# Fitting a nanobody to the surface of protein yciN

This site on protein yciN poses a mixed chemical problem. Helices present aromatic rings, while the neighbouring strands carry acids and lysines among their valines, so a binder must cover nonpolar surface without stranding charges or backbone polar groups away from water. The binder is a 126-residue nanobody, and each chain is numbered sequentially. Every structure and binding outcome here is a computed prediction, not a measurement.

Target sequence: MQTETLPIKRKQLLEKANKIIRKHDDFIQGMYADDVEQKGEVLVFKGEYFLDSYNLPTTKSTDVFNMFKHLAHILSKKYHLAD

Starting nanobody: AVQLQASGGGFVQPGGSLRLSCAASGFTPGFLLSGWFRQAPGKEREFVSAILWDGSSTYYADSVKGRFTISRDNSKNTVYLQMNSLRAEDTATYYCARNSGIWFGLVDSPYGMDVWGQGTQVTVSS

Predicted starting complex, target first:
């Protein structure tokens, strides 16, 4: 990819990610990204994903997966981690 | 610890079918995505298919759409890959993998998977 991306520090990237999450139509209460890593050319995020009391996924877990897939898609085009 | 066991590989003629199974054992909390990747000798591991834990979404590489079907049986903690209309270029070692739900954002990259099974060989030859 010859598209230029901007270096960004982890804290700033998470602030941008969480702003996107809170403004998104699919936001649910308690959804947030608490870390990010560079995996090749793609940023990946982790955060609360709402496991039930048996540590199994719920429908909210699917909402988090889809949100973080969205974050990875849009933010990887603009930024790379420069820690 | 989670262990993934892939099975069901073999030798098949072009146009034939195989069904791969990926059984998980051990404690398996938080797995949102299960998938299949394949690797031919001298090539990088490539995405084949993935399925969400509840079956609500399935994903396929363009090269296998319409020929392969991913499915799951949660009662057996097993994911399947039904491979129909097999071609010589499908020859590879097939690996199952899971995303533990810790790092989201990748469906079709091996970098997004954090638990891997041992491979099962699929050979398509006349």
């Amino acid at each position: 990819m010859q598209t230029e991306t901007l270096p960004i520090k982890r804290k700033q990237l998470l602030e941008k990610a969480n702003k996107i999450i809170r403004k998104h139509d699919d936001f649910i209460q308690g959804m947030y990204a608490d870390d990010v890593e560079q995996k090749g050319e793609v940023l990946v995020f982790k955060g609360e994903y709402f496991l039930d009391s048996y540590n199994l996924p719920t429908t909210k877990s699917t909402d988090v997966f889809n949100m973080f897939k969205h974050l990875a898609h849009i933010l990887s085009k603009k930024y790379h981690l420069a820690d | 610890a989670v262990q993934l066991q892939a099975s069901g590989g073999g030798f098949v003629q072009p146009g034939g079918s195989l069904r791969l199974s990926c059984a998980a054992s051990g404690f398996t909390p938080g797995f949102l995505l299960s998938g299949w990747f394949r690797q031919a000798p001298g090539k990088e591991r490539e995405f084949v298919s993935a399925i969400l834990w509840d079956g609500s979404s399935t994903y396929y590489a363009d090269s296998v759409k319409g020929r392969f079907t991913i499915s799951r049986d949660n009662s057996k903690n097993t994911v399947y890959l039904q491979m129909n209309s097999l071609r010589a270029e499908d020859t590879a070692t097939y690996y199952c993998a899971r995303n533990s739900g810790i790092w989201f954002g990748l469906v079709d990259s091996p970098y997004g998977m954090d638990v891997w099974g041992q491979g099962t060989q699929v050979t398509v030859s006349s």

Initially, the binder's CDR3 loop lays Trp103 across the target's strands and sets Phe104 among target Tyr49, Phe65 and Phe68. CDR1 and CDR2 meet the surface around target Pro57 and Phe65. All replacements are in the binder, and each variant is compared with the incumbent, the best design so far.

1. p.Asp114Ala versus the starting design: predicted advantage to the variant, which becomes the incumbent. Neither side chain at this CDR3 position keeps contact with the target, so the contacts do not explain the gain. Removing the negative charge may act indirectly.

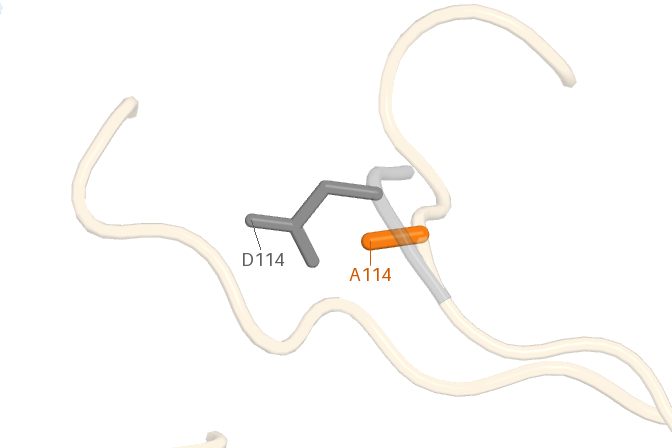
Close-up of p.Asp114Ala, with the old side chain gray and the new one orange; target residues, otherwise blue, are too distant to appear. Only one of the repeated predictions is pictured each time, with dashes for its possible hydrogen bonds; the text follows the consensus of the predictions, so the two can differ.

2. Probably, p.Ile102Phe + p.Leu106Ala leaves the nanobody binding less tightly. In the incumbent's CDR3, Ile102 rests against target Lys46, and Leu106 against target Lys39, Val42 and Val44. The variant enlarges one side chain and shortens the other, but it cannot be placed reliably on the target, and neither replacement can be singled out.

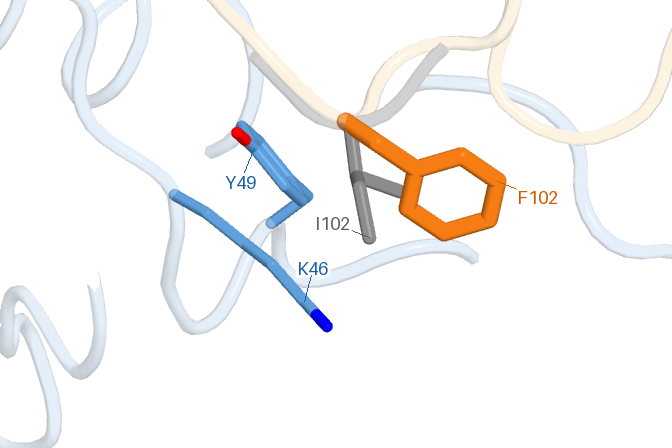
The p.Ile102Phe replacement beside target Lys46 and Tyr49.

3. For p.Tyr59Phe + p.Phe104Asn, the computed call is far worse. Binder Phe104 ordinarily pairs its backbone with target Phe45 and nestles among target Tyr49, Phe65 and Phe68, whereas Tyr59 in CDR2 only grazes the surface. Putting a polar amide in that aromatic cluster is a plausible cause, although the variant has no dependable structure and the two effects are not separated.

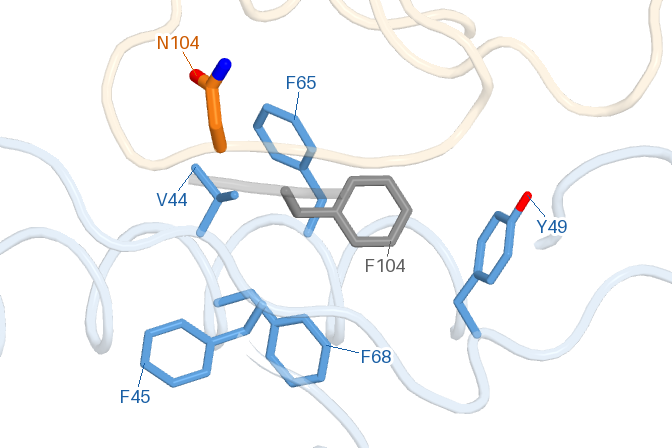
The p.Phe104Asn replacement, overlaid on the earlier pose, with target Phe45, Tyr49, Phe65 and Phe68.

4. The p.Ile102Arg + p.Gly112Gln variant's predicted affinity increases. Where Ile102 met only target Lys46, the longer, charged arginine also forms a salt bridge with target Asp34, hydrogen-bonds to the backbone of target Gly47 and lies against target Tyr49. Binder Gln112, also in CDR3, brushes target Phe65. The new polar contacts may help, but credit belongs to the pair, and both are carried forward.

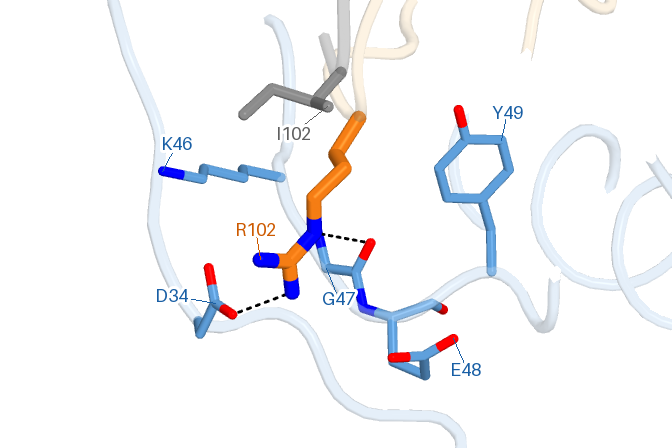
The p.Ile102Arg replacement with target Asp34, Lys46, Gly47 and Tyr49.

5. Applied to this binder, p.Trp53Leu + p.Trp103Tyr is predicted to be strongly detrimental. Trp53 in CDR2 covers target Pro57 and Thr58 and hydrogen-bonds to target Thr62, while Trp103 spans target Asp35 to Glu37 and Val44 to Lys46. Both new side chains are smaller, and leucine's cannot form hydrogen bonds. No reliable complex emerges to show which change matters.

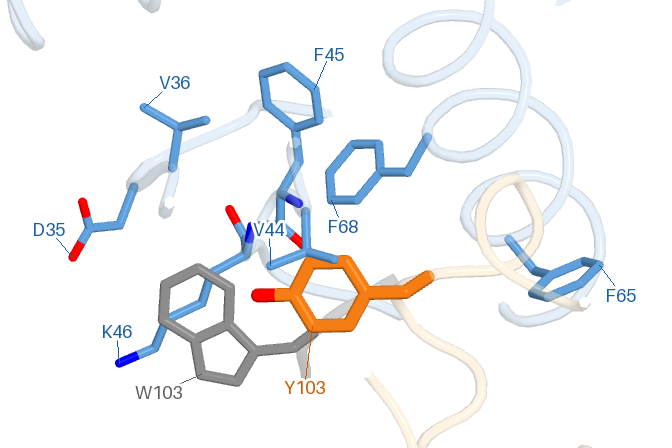
The p.Trp103Tyr replacement, overlaid on the earlier pose, near target Asp35, Val36, Val44, Phe45 and Lys46.

6. p.Trp103Arg versus the incumbent: predicted advantage to the incumbent. Of the broad strand surface that tryptophan covers, arginine retains only target Val44, and it brings a positive charge near target Lys39. Lost packing and repulsion probably both contribute.

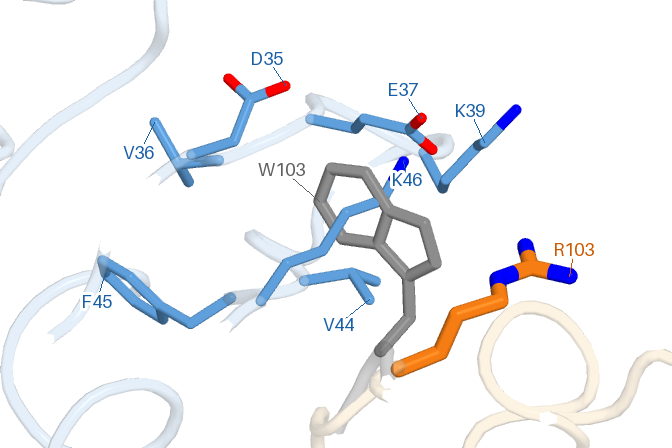
The p.Trp103Arg replacement with target Glu37, Lys39, Val44 and Lys46.

7. Probably, p.Tyr111Asp leaves the nanobody binding about as tightly. Tyr111 in CDR3 leans on target Lys39, whereas aspartate makes no lasting contact despite its complementary charge. Gains elsewhere, including a hydrogen bond from binder Asp54 to target Thr62, may offset the lost packing. The incumbent stays.

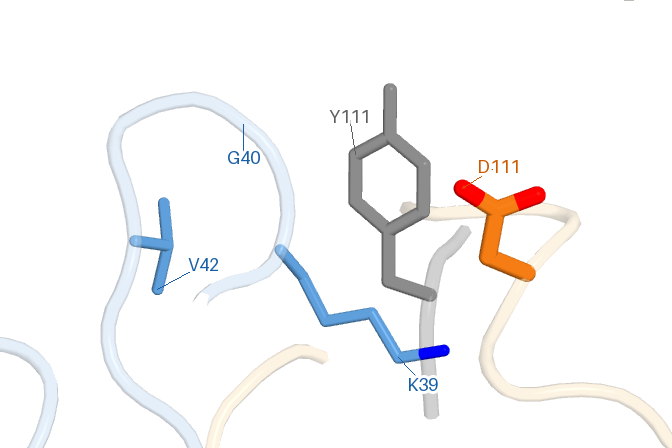
The p.Tyr111Asp replacement near target Lys39, Gly40 and Val42.

8. For p.Asn99Asp, the computed call is better, and the replacement is kept. Neither the amide nor the acid at this CDR3 position steadily touches the target. Binder Leu32 gains contact with target Phe65 while binder Phe104 loses target Val64, shifts that do not clearly explain the result.

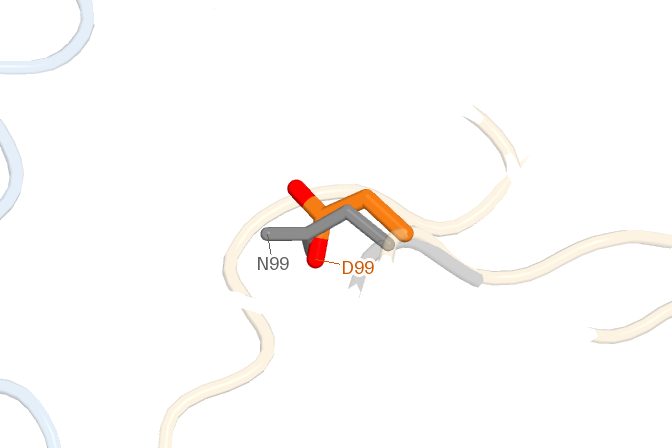
The p.Asn99Asp replacement, with no target residue near enough to draw.

9. The p.Arg102Ser + p.Ala114Asp variant's predicted affinity decreases sharply. In the present incumbent, Arg102 no longer shows its salt bridge and sits near the like charge of target Lys46. Serine removes that repulsion and makes a backbone hydrogen bond to target Tyr49, while position 114 stays out of contact, so the contacts leave the loss unexplained. Restoring Asp114 does undo the favorable first replacement, which may account for part of it.

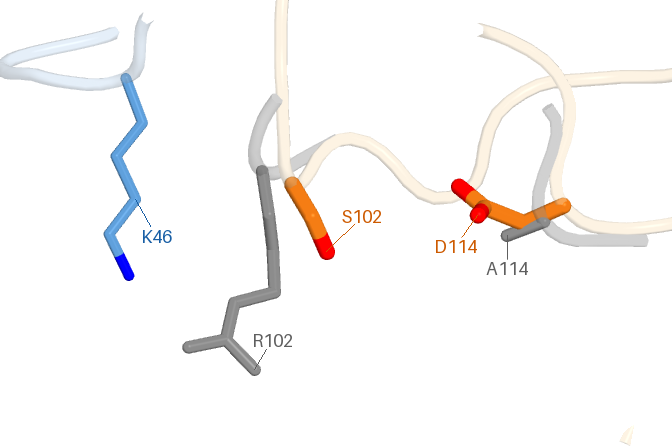
The p.Arg102Ser + p.Ala114Asp replacements with target Lys46.

10. Applied to this binder, p.Phe104Ser is predicted to be strongly detrimental. Serine preserves the backbone pairing with target Phe45, still touches target Phe65 and Phe68, and adds hydrogen bonds to target Tyr49. However, binder Gly30 and Gly101 lose their own backbone bonds to that tyrosine. This single replacement suggests that a small polar group cannot stand in for a ring filling the aromatic cluster.

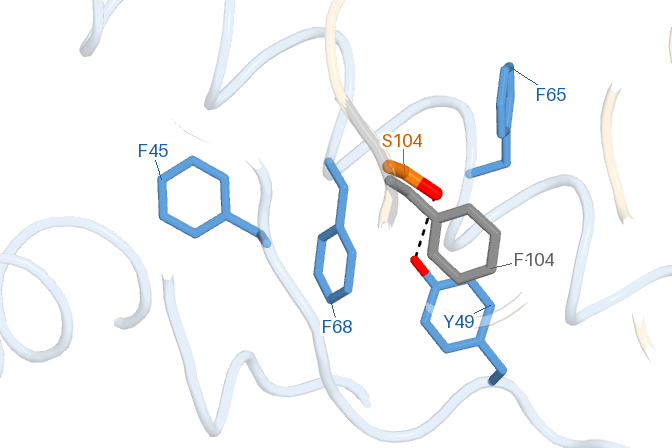
The p.Phe104Ser replacement among target Phe45, Tyr49, Phe65 and Phe68.

11. p.Leu32Phe + p.Tyr111Leu versus the incumbent: predicted advantage to the incumbent. In CDR1, Phe32 exchanges contact with target Tyr49 for target Leu51, while in CDR3, Leu111 keeps target Lys39 but loses target Gly40. The bonds from binder Gly30 and Gly101 to target Tyr49 again disappear, though the Arg102 backbone gains one. The bulkier ring may disturb this region, but its effect is not isolated.

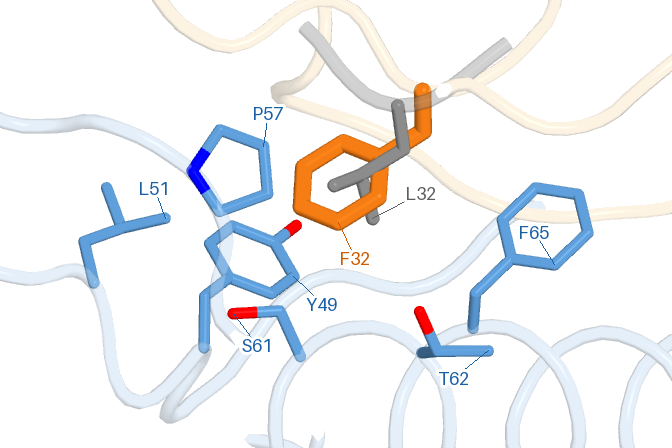
The p.Leu32Phe replacement with target Tyr49, Leu51, Pro57 and Phe65.

12. Probably, p.Leu52Gln leaves the nanobody binding far less tightly. Both side chains at this CDR2 position touch target Phe65, and contacts with target Ala72 and Gly40 are lost elsewhere. A contact can survive yet suit its partner less well: glutamine likely gives up hydration against a ring that offers its amide little in return.

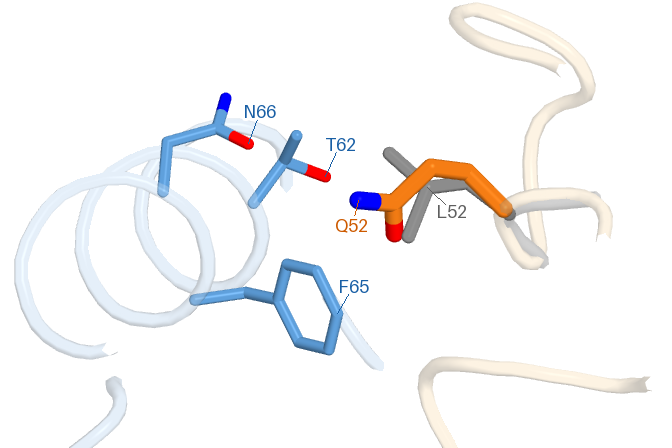
The p.Leu52Gln replacement beside target Thr62, Phe65 and Asn66.

13. For p.Gly105Asp + p.Val107Met, the computed call is far worse. In the incumbent's CDR3, Gly105 skims target Leu43, Val44, Phe68, Lys69 and Ala72, and Val107 sits against target Phe65 and Lys69. An added carboxylate and a longer side chain could crowd this largely nonpolar space, though the variant's placement is too uncertain to confirm it.

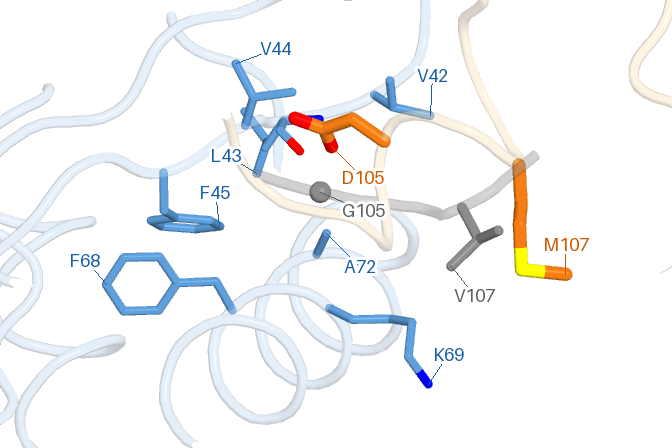
The p.Gly105Asp + p.Val107Met replacements, overlaid on the earlier pose, with target Leu43, Val44, Phe68, Lys69 and Ala72.

14. The p.Trp103Tyr + p.Leu106Ala variant's predicted affinity increases, and both replacements are kept. Tyrosine covers the same strand residues as tryptophan and adds a hydrogen bond to target Asp35, while alanine relinquishes leucine's contacts with target Val42, Ala72 and His73. The new bond is a plausible but unisolated benefit. Each replacement appeared earlier in a losing pair, so a pair's failure need not condemn both members.

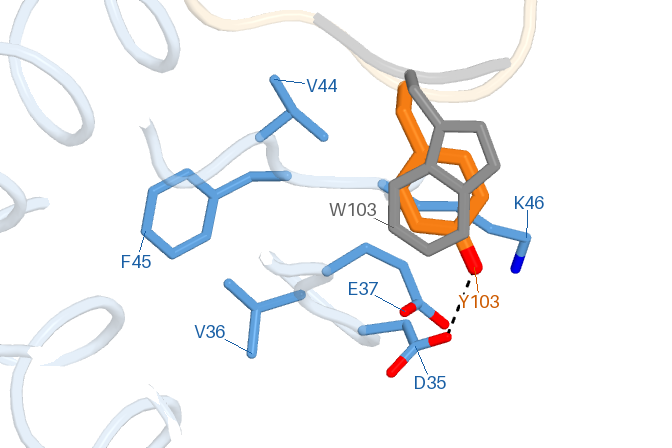
The p.Trp103Tyr replacement with target Asp35 to Glu37 and Val44 to Lys46.

15. Applied to this binder, p.Gly30Val + p.Tyr111Gln is predicted to be strongly detrimental. Val30 in CDR1 touches target Pro57 but lacks glycine's backbone bond to target Tyr49, which also loses its contacts with binder Leu32 and Gly101. Gln111 still meets target Lys39. Since position 111 earlier tolerated aspartate, the branched side chain at position 30 is the likelier cause.

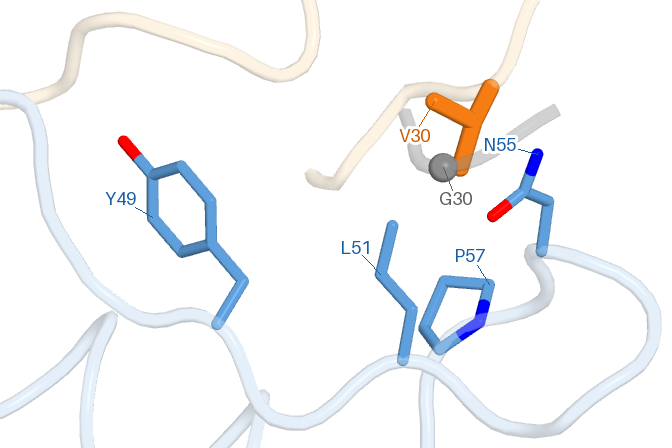
The p.Gly30Val replacement near target Tyr49, Leu51, Asn55 and Pro57.

16. p.Leu52Met + p.Trp53Ile versus the incumbent: a large predicted advantage to the incumbent. The original CDR2 pair covers target Phe65, Pro57 and Thr58 and hydrogen-bonds to target Thr62; the variant finds no convincing binding arrangement. Both variants lacking Trp53 have fared badly, suggesting that an aliphatic group replaces its indole poorly, although neither changes it alone.

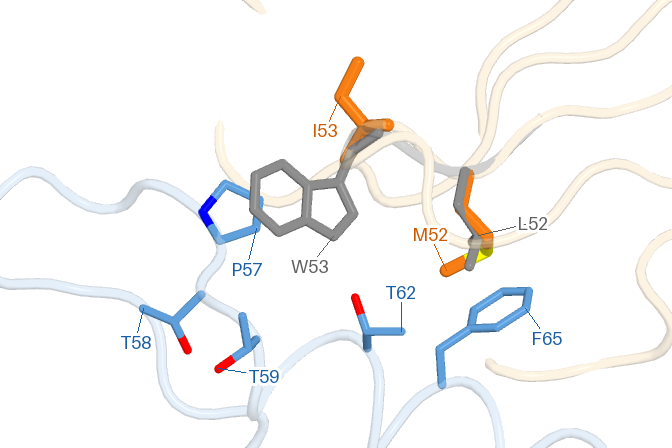
The p.Leu52Met + p.Trp53Ile replacements, overlaid on the earlier pose, with target Pro57, Thr58, Thr62 and Phe65.

17. Probably, p.Tyr59Ile leaves the nanobody binding far less tightly. Tyr59 makes only glancing contact with target Phe65, Asn66 and Lys69, too little to explain so large a loss, and the variant cannot be positioned with confidence. The ring may support the binder's own loops.

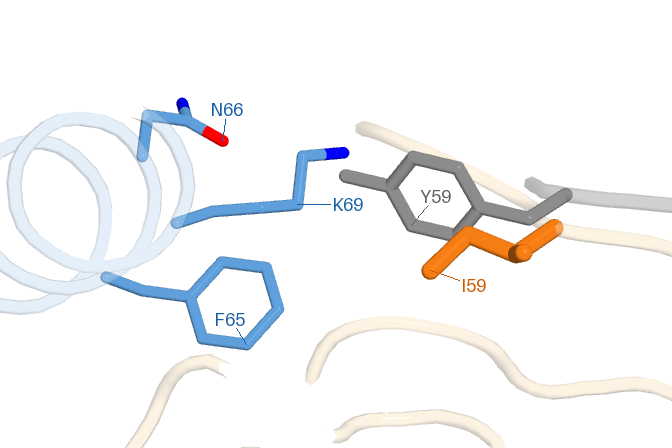
The p.Tyr59Ile replacement near target Phe65, Asn66 and Lys69.

18. For p.Gly30Lys, the computed call is far worse. Glycine offers a backbone hydrogen bond to target Tyr49, while the lysine variant yields no trustworthy complex. Together with the valine result, this suggests that the position needs glycine's small size or backbone freedom.

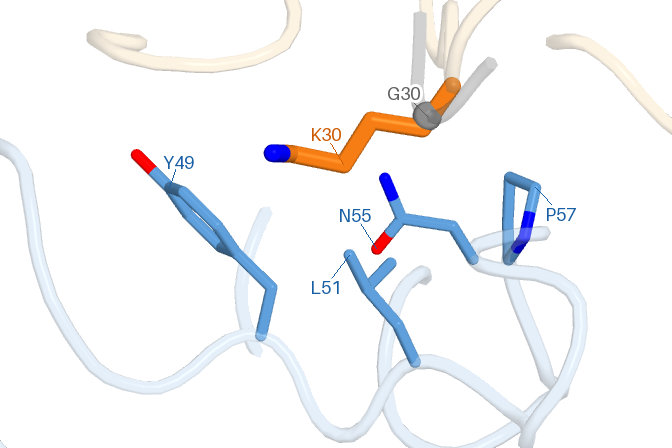
The p.Gly30Lys replacement near target Tyr49, Leu51, Asn55 and Pro57.

19. The p.Tyr103His variant's predicted affinity decreases sharply. Histidine keeps target Val44 and Lys46 but loses the hydrogen bond to target Asp35 and the packing against target Asp35, Val36, Glu37 and Phe45. Its smaller, more polar ring apparently cannot span the strands as tyrosine and tryptophan do.

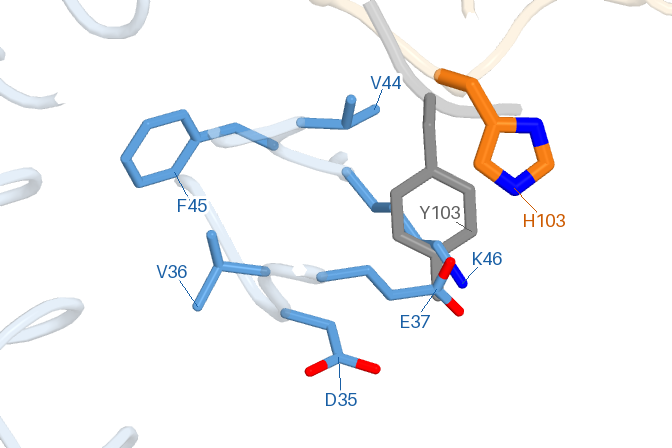
The p.Tyr103His replacement with target Asp35 to Glu37 and Val44 to Lys46.

The best design overall is variant 14, which carries p.Asn99Asp + p.Ile102Arg + p.Trp103Tyr + p.Leu106Ala + p.Gly112Gln + p.Asp114Ala. Its interface is modelled with confidence, and it is predicted to bind far better than the starting nanobody.

Final nanobody: AVQLQASGGGFVQPGGSLRLSCAASGFTPGFLLSGWFRQAPGKEREFVSAILWDGSSTYYADSVKGRFTISRDNSKNTVYLQMNSLRAEDTATYYCARDSGRYFGAVDSPYQMAVWGQGTQVTVSS

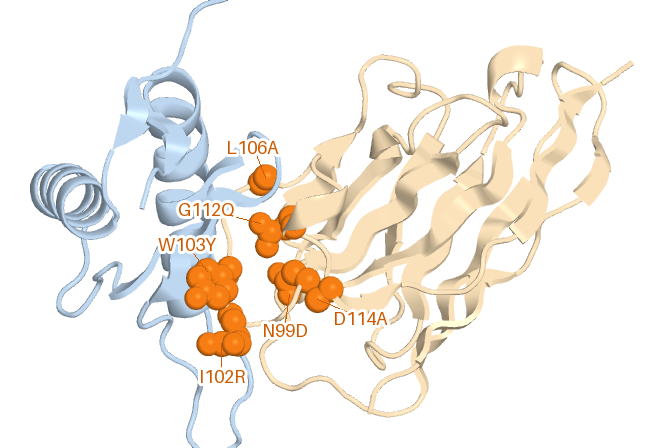
The whole final complex, with the target pale blue, the binder pale orange and side chains that differ from the start as orange spheres.

Against yciN, the predictions favor adjacent aromatic anchors in CDR3. Binder position 103 suits a broad ring across the strands, with tyrosine also bonding to target Asp35. Position 104 suits phenylalanine, its ring among target Tyr49, Phe65 and Phe68 and its backbone paired with target Phe45. Nonpolar binder residues Leu32, Leu33, Leu52 and Val107 surround target Phe65. The predictions also favor retaining binder Gly30 and Tyr59 and, on evidence from paired replacements only, Trp53 and Gly105.

Away from direct contact, Asp99 and Ala114 are preferred, while Arg102 and Gln112 are supported as a pair. Position 111 tolerates at least aspartate. The changes to avoid, by these predictions, are polar side chains at 52 or 104, arginine or histidine at 103, and added bulk that disturbs the binder's backbone hydrogen bonds to target Tyr49.